# A nanobody against bacterial peptide deformylase

The nanobody covered a mixed patch of peptide deformylase: a helix presenting a tyrosine, loops bearing aspartates, glycines and valines, and a phenylalanine from another helix. All structures and outcomes described here were computed, and none came from an assay.

Target sequence: MGLLEIKKYPNPILREKCSSVKEITEEIKKLIKNMFETMYANDGVGLAAPQVGIKKRVIVVDVGQMPIALVNPKILKKKRKTWSMTEGCLSLPEIAVEVKRPQEVEIEGLDKYGKKVNMKVSGFLSRSLQHEIDHLDGILIIDKVGFLKKRRLIKQLMKITS

Starting nanobody: QVQLVESGGGLVQAGGSLRLSCAASGITSSFYSLGWYRQAPGKERELVAGIRSSTGYTYYADSVKGRFTISRDNAKNTVYLQMNSLKPEDTAVYYCAARVFEKGPKTYWGQGTQVTVSS

Numbering runs sequentially along each chain and follows no antibody scheme. Mutated residues are always the binder's, and the residues they touched are the target's. Each mutant was built on the best design so far, called the working design, and compared with it.

## Across the three CDRs

The first mutation was Tyr32→His in CDR1, where the tyrosine had packed against the target's Val45. The short version was a predicted improvement in binding. The histidine lay against Gly64 instead, and the binder's Arg99 gained a hydrogen bond to the backbone of the target's Asp43. The smaller ring may have let the neighbouring loops settle more closely. His32 entered the working design.

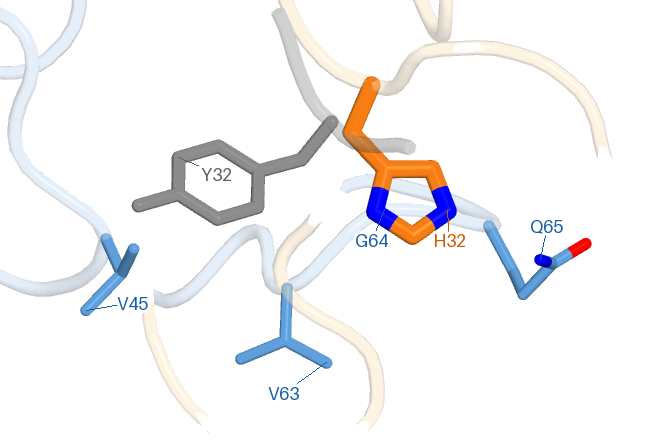
Tyr32→His near Val45, Val63, Gly64 and Gln65, with the old side chain in gray, the new one in orange and target residues in blue. The close-ups each come from a single predicted structure, whose polar contacts are dashed; the text counts only contacts that most of the models share.

Tyr57→Asp in CDR2 came with Phe101→Tyr in CDR3. The tyrosine had rested on the target's Glu37 and Tyr40, and the phenylalanine on Val45, Val63 and Phe124. With these mutations, affinity was expected to fall sharply. The mutant could not be placed reliably on the target. An acid near Glu37 or a hydroxyl among nonpolar residues could each have been costly.

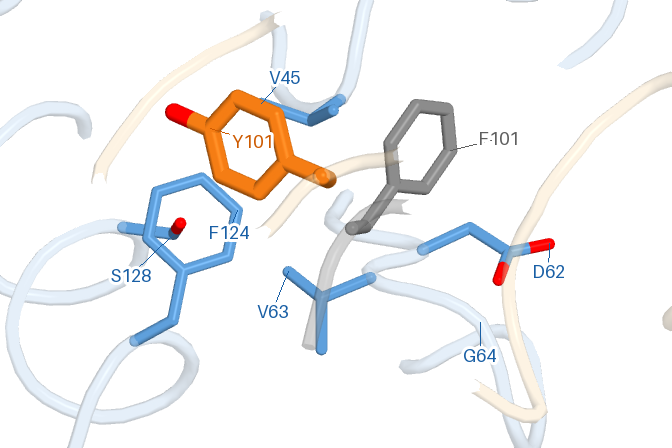
Phe101→Tyr, laid onto the earlier design's pose, near Val45, Asp62, Val63, Gly64, Phe124 and Ser128.

Next, Thr55→Tyr was combined with Gly104→Met. The threonine had packed on the target's Tyr40 and Pro67, while the glycine only grazed Met85 and Phe124. The outcome was a large predicted loss of binding, with no dependable model of the complex. Both mutations added bulk, so crowding was plausible, though neither could be singled out.

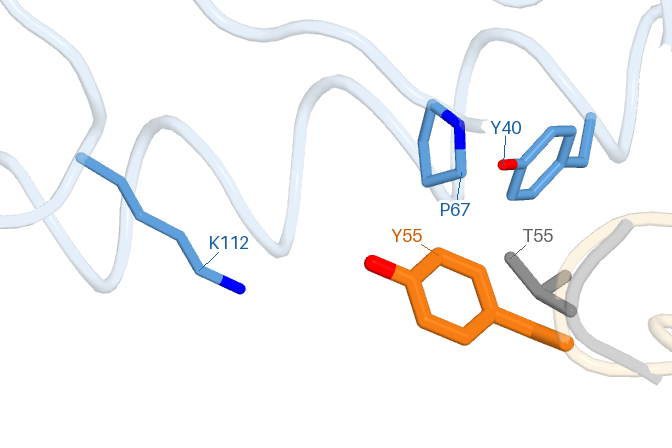
Thr55→Tyr beside the target's Tyr40, Pro67 and Lys112.

Arg99→Lys and Pro105→Tyr were made together in CDR3. The arginine had lain against the target's Asp43, forming a salt bridge and a hydrogen bond to its backbone, and the proline had packed on Phe124. If tested, this mutant would be expected to come out behind the working design. Its position on the target was uncertain. Lysine offers fewer hydrogen-bond donors than arginine, and tyrosine lacks proline's backbone constraint, so either might have contributed.

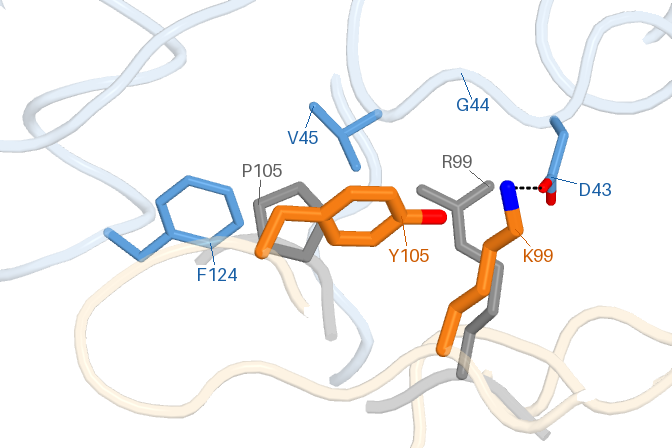
Arg99→Lys and Pro105→Tyr near the target's Asp43, Gly44, Val45 and Phe124.

Ser54→Met was paired with Gly104→Arg. The serine had hydrogen-bonded to the target's Asp62, and the glycine had made only glancing contact with Met85 and Phe124. Predicted binding far surpassed that of the working design. Met54 packed on Gln65, while Arg104 lay against Trp83 and hydrogen-bonded to the backbone of Ser84.

The whole nanobody also shifted. Its Phe31 met the target's Gly64 and Gln65, and its framework Tyr37 packed on Asp43. Meanwhile the binder's His32, Thr55 and Tyr57 lost their contacts with Gly64, Pro67 and Glu37, respectively. The longer side chains may have supported a better seating, but the credit could not be divided between them. Both were carried forward.

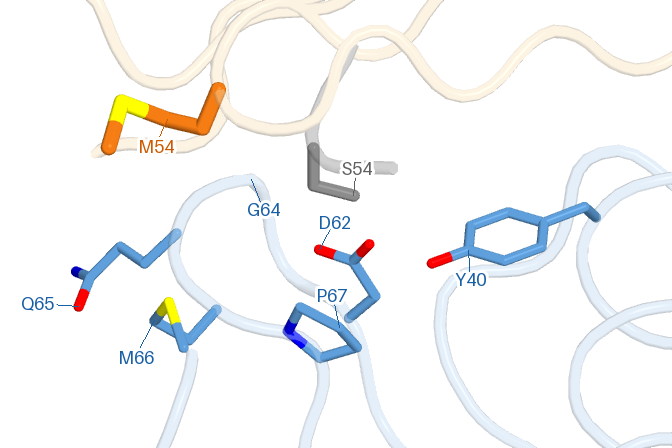
Ser54→Met among the target's Tyr40, Asp62, Gly64, Gln65, Met66 and Pro67.

## Around the target's Tyr40, Asp43 and Phe124

Tyr59→Asp was combined with Pro105→Tyr. The binder's Tyr59 had packed on the target's Tyr40, and the proline now touched both Met85 and Phe124. In short, binding was likely to be much worse. No trustworthy placement emerged. The mutant both replaced an aromatic contact with a charge and enlarged a compact residue, and the two effects were not separable.

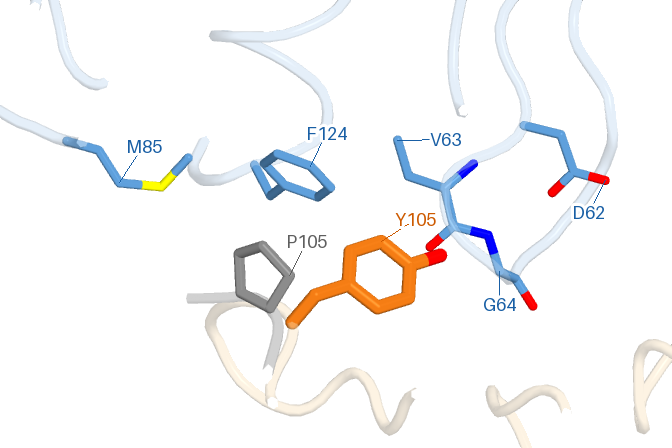
Pro105→Tyr, superimposed on the earlier design's pose, near Asp62, Val63, Gly64, Met85 and Phe124.

Pro105→Trp changed only the proline resting on the target's Met85 and Phe124. Affinity was predicted to drop steeply, and the binding geometry was left unresolved. Tryptophan is hydrophobic too, so the likelier problem was its size or the loss of the ring with which proline restrained CDR3.

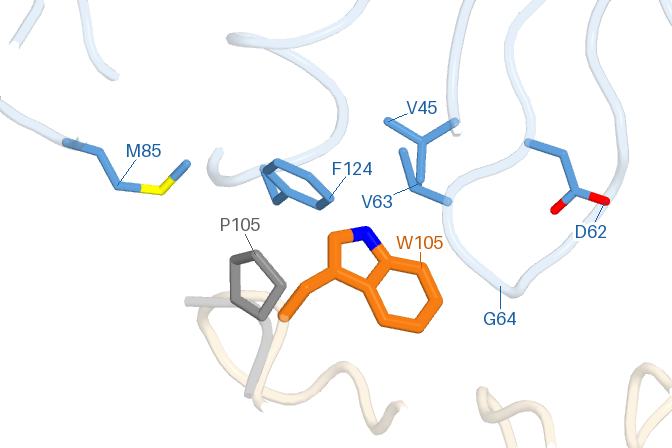
Pro105→Trp, laid onto the earlier design's pose, near Val45, Asp62, Val63, Gly64, Met85 and Phe124.

Tyr59→His altered another single residue, the tyrosine packed against the target's Tyr40. The result was a large loss of computed binding, without a reliable structure for the complex. Histidine kept an aromatic ring, but a smaller and more polar one that probably covered Tyr40 less well.

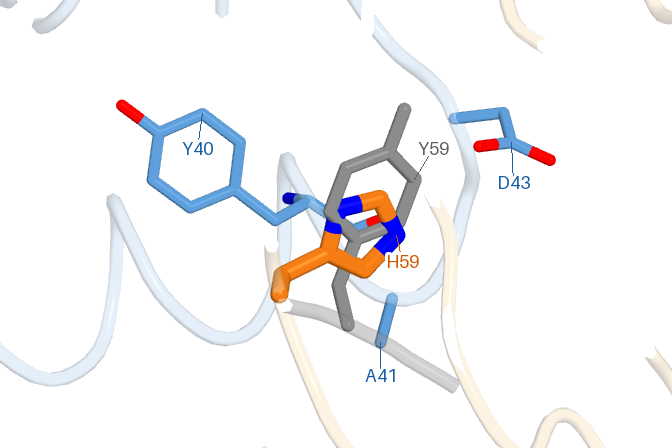
Tyr59→His beside the target's Tyr40, Ala41 and Asp43.

Arg99→Lys was then made alone, replacing the arginine that held the target's Asp43 by both side chain and backbone. Put to a test, this mutant would be expected to fall far behind the working design. Lysine kept the salt bridge but lost the backbone hydrogen bond. Positive charge was apparently not enough, and arginine's broad guanidinium group seemed to matter because it could reach both parts of the aspartate.

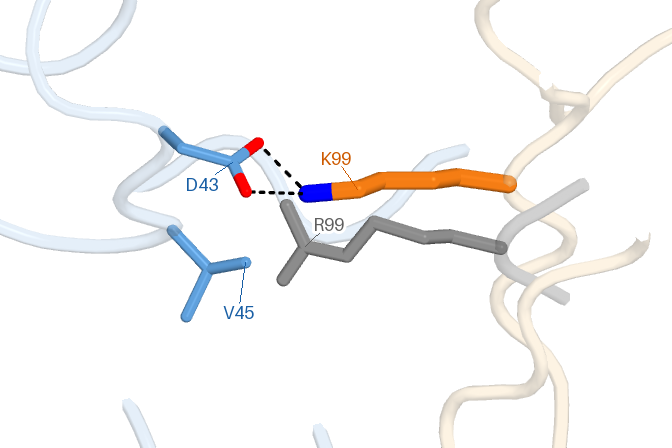
Arg99→Lys with the target's Asp43 and Val45.

## CDR2 at the target's Tyr40, Asp62 and Pro67

Tyr57→Ile replaced a ring that, since the shift, had packed only on the target's Tyr40. Modelled binding exceeded that of the working design. Isoleucine kept that contact and added one with Pro67. Its branched, nonpolar side chain probably fitted between those two rings better than a flat tyrosine did. Ile57 joined the working design.

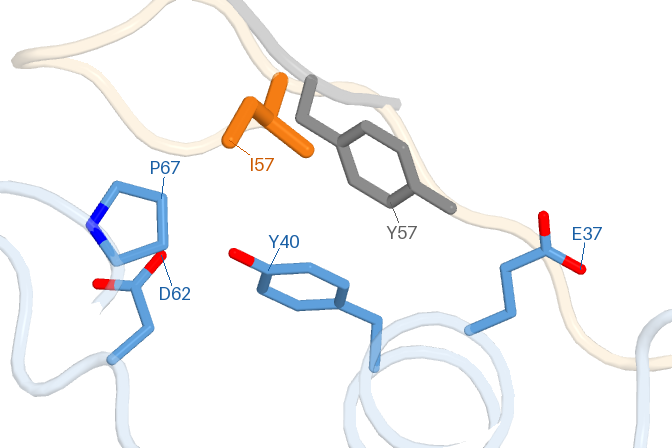
Tyr57→Ile near the target's Glu37, Tyr40, Asp62 and Pro67.

Arg52→Phe came with Ile57→Val. The arginine had packed on the target's Tyr40 and Asp62, hydrogen-bonded to the backbones of Gly44 and Asp62, and formed a salt bridge with Asp62. The isoleucine had touched Tyr40 and Pro67. In brief, the prediction was much weaker binding, and the nanobody found no convincing position. Losing the arginine's polar network was a plausible cause, although the shorter valine might also have cost packing.

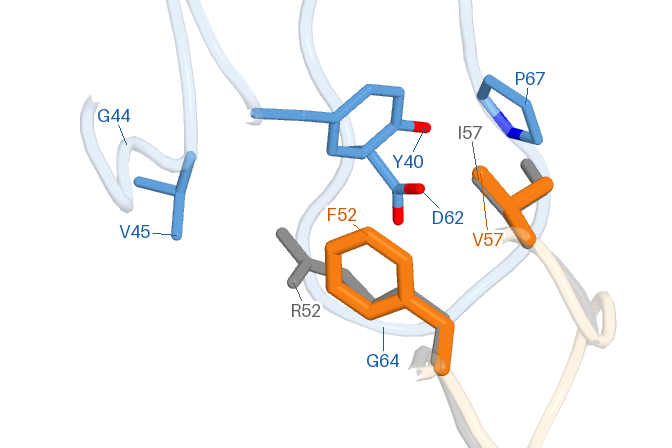
Arg52→Phe and Ile57→Val, laid onto the earlier design's pose, near Tyr40, Gly44, Val45, Asp62, Gly64 and Pro67.

Arg52→Phe by itself removed the same links to the target's Tyr40, Gly44 and Asp62 while leaving the binder's Ile57 in place. Affinity was again expected to decrease greatly, and the placement remained uncertain. This mutation was therefore enough for a large loss. A phenyl ring could in principle pack on Tyr40, but it could neither balance the aspartate's charge nor donate hydrogen bonds to the backbone.

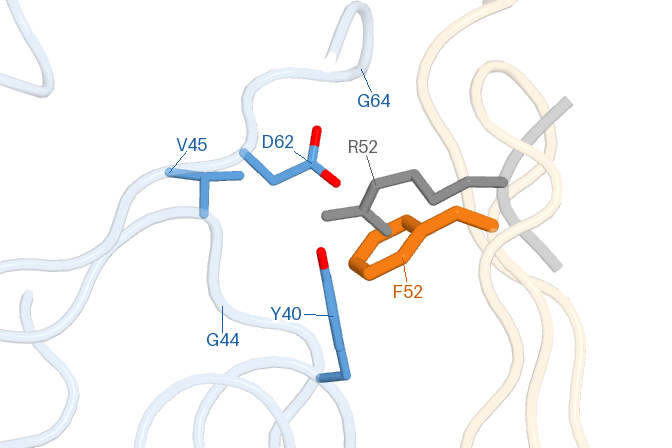
Arg52→Phe among the target's Tyr40, Gly44, Val45, Asp62 and Gly64.

## CDR1 and CDR3, from the target's Gly64 to Trp83

Phe101→Tyr, now alone, added a hydroxyl to the ring that sat against the target's Val45, Val63, Gly64 and Phe124. The outcome was a large predicted loss of binding. The tyrosine touched the same residues, so the contacts alone did not explain it. A reasonable inference was that the hydroxyl was poorly accommodated in these nonpolar surroundings.

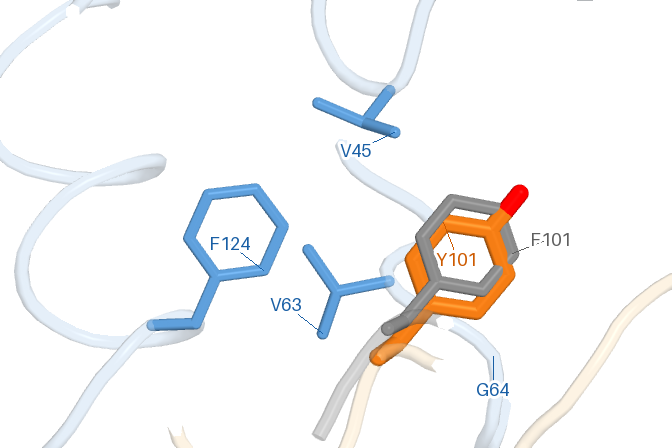
Phe101→Tyr with the target's Val45, Val63, Gly64 and Phe124.

Phe31→Tyr made the same chemical change in CDR1, where the phenylalanine had packed on the target's Gly64 and Gln65. This mutant would be expected to test about level with the working design. The tyrosine kept Gln65 but lost Gly64, and the binder's Lys103 gained contact with the target's Trp83. The more polar setting may have tolerated a hydroxyl, or the changes may have offset each other. Phe31 was retained.

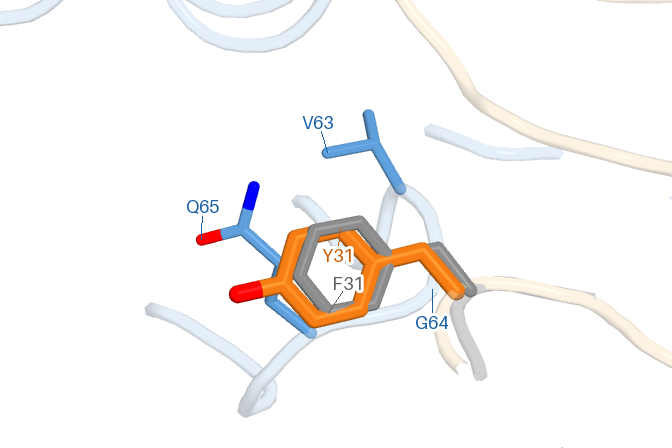
Phe31→Tyr beside the target's Val63, Gly64 and Gln65.

Phe31→Gly was paired with Pro105→Ala. The phenylalanine had covered the target's Gly64 and Gln65, and the proline Met85 and Phe124. Computed binding trailed that of the working design by a wide margin, and no reliable arrangement was found. Both mutations removed packing surface and probably loosened their loops, but their shares of the loss were unknown.

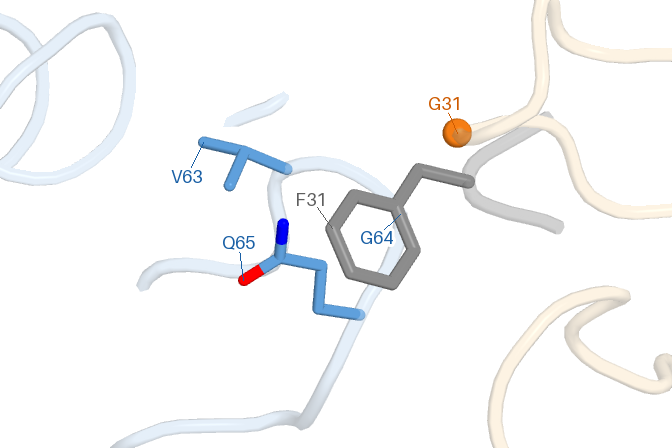
Phe31→Gly near the target's Val63, Gly64 and Gln65.

Arg104→Thr shortened the side chain that had packed on the target's Trp83 and Met85 and hydrogen-bonded to the backbone of Ser84. The short version was no real change in predicted binding. Threonine only brushed Trp83 and Met85, and the hydrogen bond was gone. The arginine's contacts thus seemed dispensable, a caution against crediting them with the earlier gain. The working design kept Arg104.

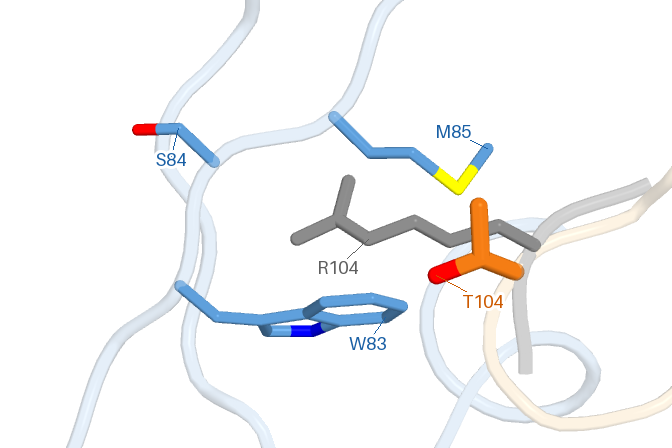
Arg104→Thr alongside the target's Trp83, Ser84 and Met85.

Phe101→Tyr was then combined with Arg104→Ser. The phenylalanine had contacted the target's Val45, Val63, Gly64 and Phe124, and the arginine the strand from Trp83 to Met85. With this pair, affinity was predicted to decline sharply. Tyr101 lost Gly64 but kept the other contacts, and Ser104 packed only on Met85. Since Phe101→Tyr had produced a large loss alone, it could account for this one, leaving the serine's effect unknown.

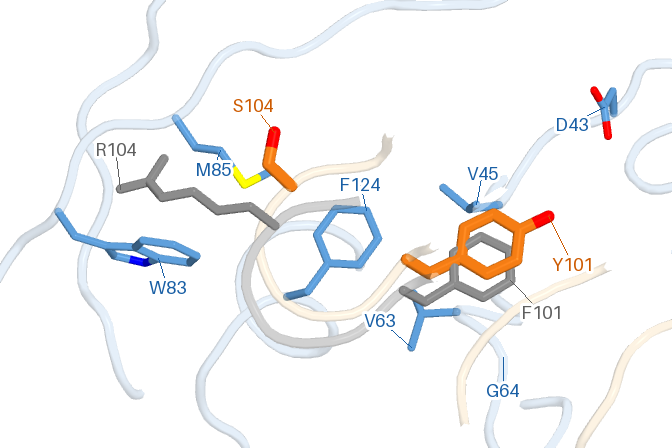
Phe101→Tyr and Arg104→Ser near the target's Asp43, Val45, Val63, Gly64, Trp83, Met85 and Phe124.

Ile57→Glu came with Phe101→Val. The isoleucine had packed on the target's Tyr40 and Pro67, and the phenylalanine on Val45, Val63, Gly64 and Phe124. The result was a large loss of modelled binding, with no credible placement. Glutamate brought charge to a nonpolar contact, and valine may have been too small to replace the ring. Neither mutation was tried alone.

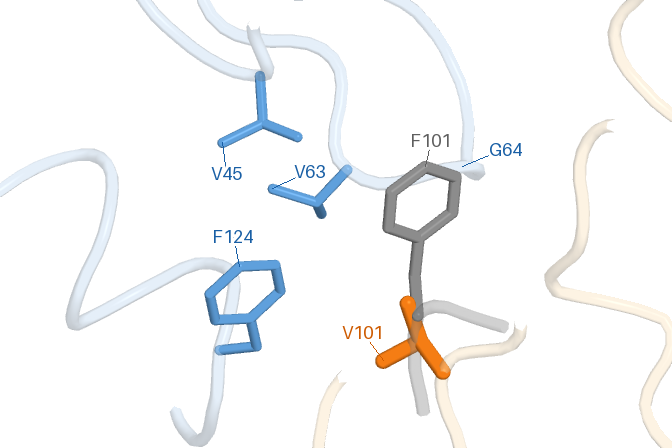
Phe101→Val, superimposed on the earlier design's pose, near Val45, Val63, Gly64 and Phe124.

## The interface as a whole

The best design carried Tyr32→His, Ser54→Met, Tyr57→Ile and Gly104→Arg. It was predicted to bind far better than the starting nanobody, and its interface was modelled with confidence.

Final nanobody: QVQLVESGGGLVQAGGSLRLSCAASGITSSFHSLGWYRQAPGKERELVAGIRSMTGITYYADSVKGRFTISRDNAKNTVYLQMNSLKPEDTAVYYCAARVFEKRPKTYWGQGTQVTVSS

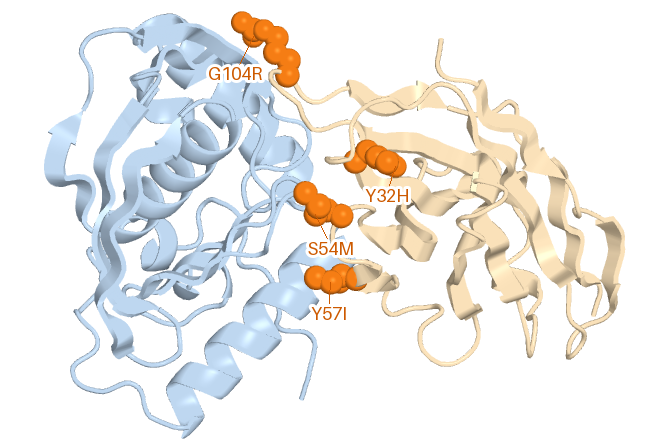
The final complex, with the target in pale blue, the binder in pale orange and side chains that differ from the start as orange spheres.

The predictions favored binder arginines at positions 52 and 99, each pairing with a target aspartate (Asp62 and Asp43, respectively) while also hydrogen-bonding to the backbone. Around them, they favored closely fitted packing: Phe101 on the target's Val45, Val63 and Phe124, Pro105 on Met85 and Phe124, Tyr59 on Tyr40, and Ile57 on Tyr40 and Pro67.

The binder had more freedom at position 31, which accepted phenylalanine or tyrosine, and at 104, which accepted arginine or threonine. His32 and Met54 arrived with predicted gains, though neither was among the final contacts and Met54 was never assessed alone. The binder's framework Glu44 remained close to the target's Glu94, a possible repulsion that went unexplored.

The predictions argued against phenylalanine at binder position 52, lysine at 99, histidine at 59, tyrosine at 101 and tryptophan at 105. Acids at 57 or 59 also looked unpromising, though they appeared only in double mutants. At the core of this interface, the predictions favored the exact shape and hydrogen-bonding pattern of a side chain over merely similar chemistry.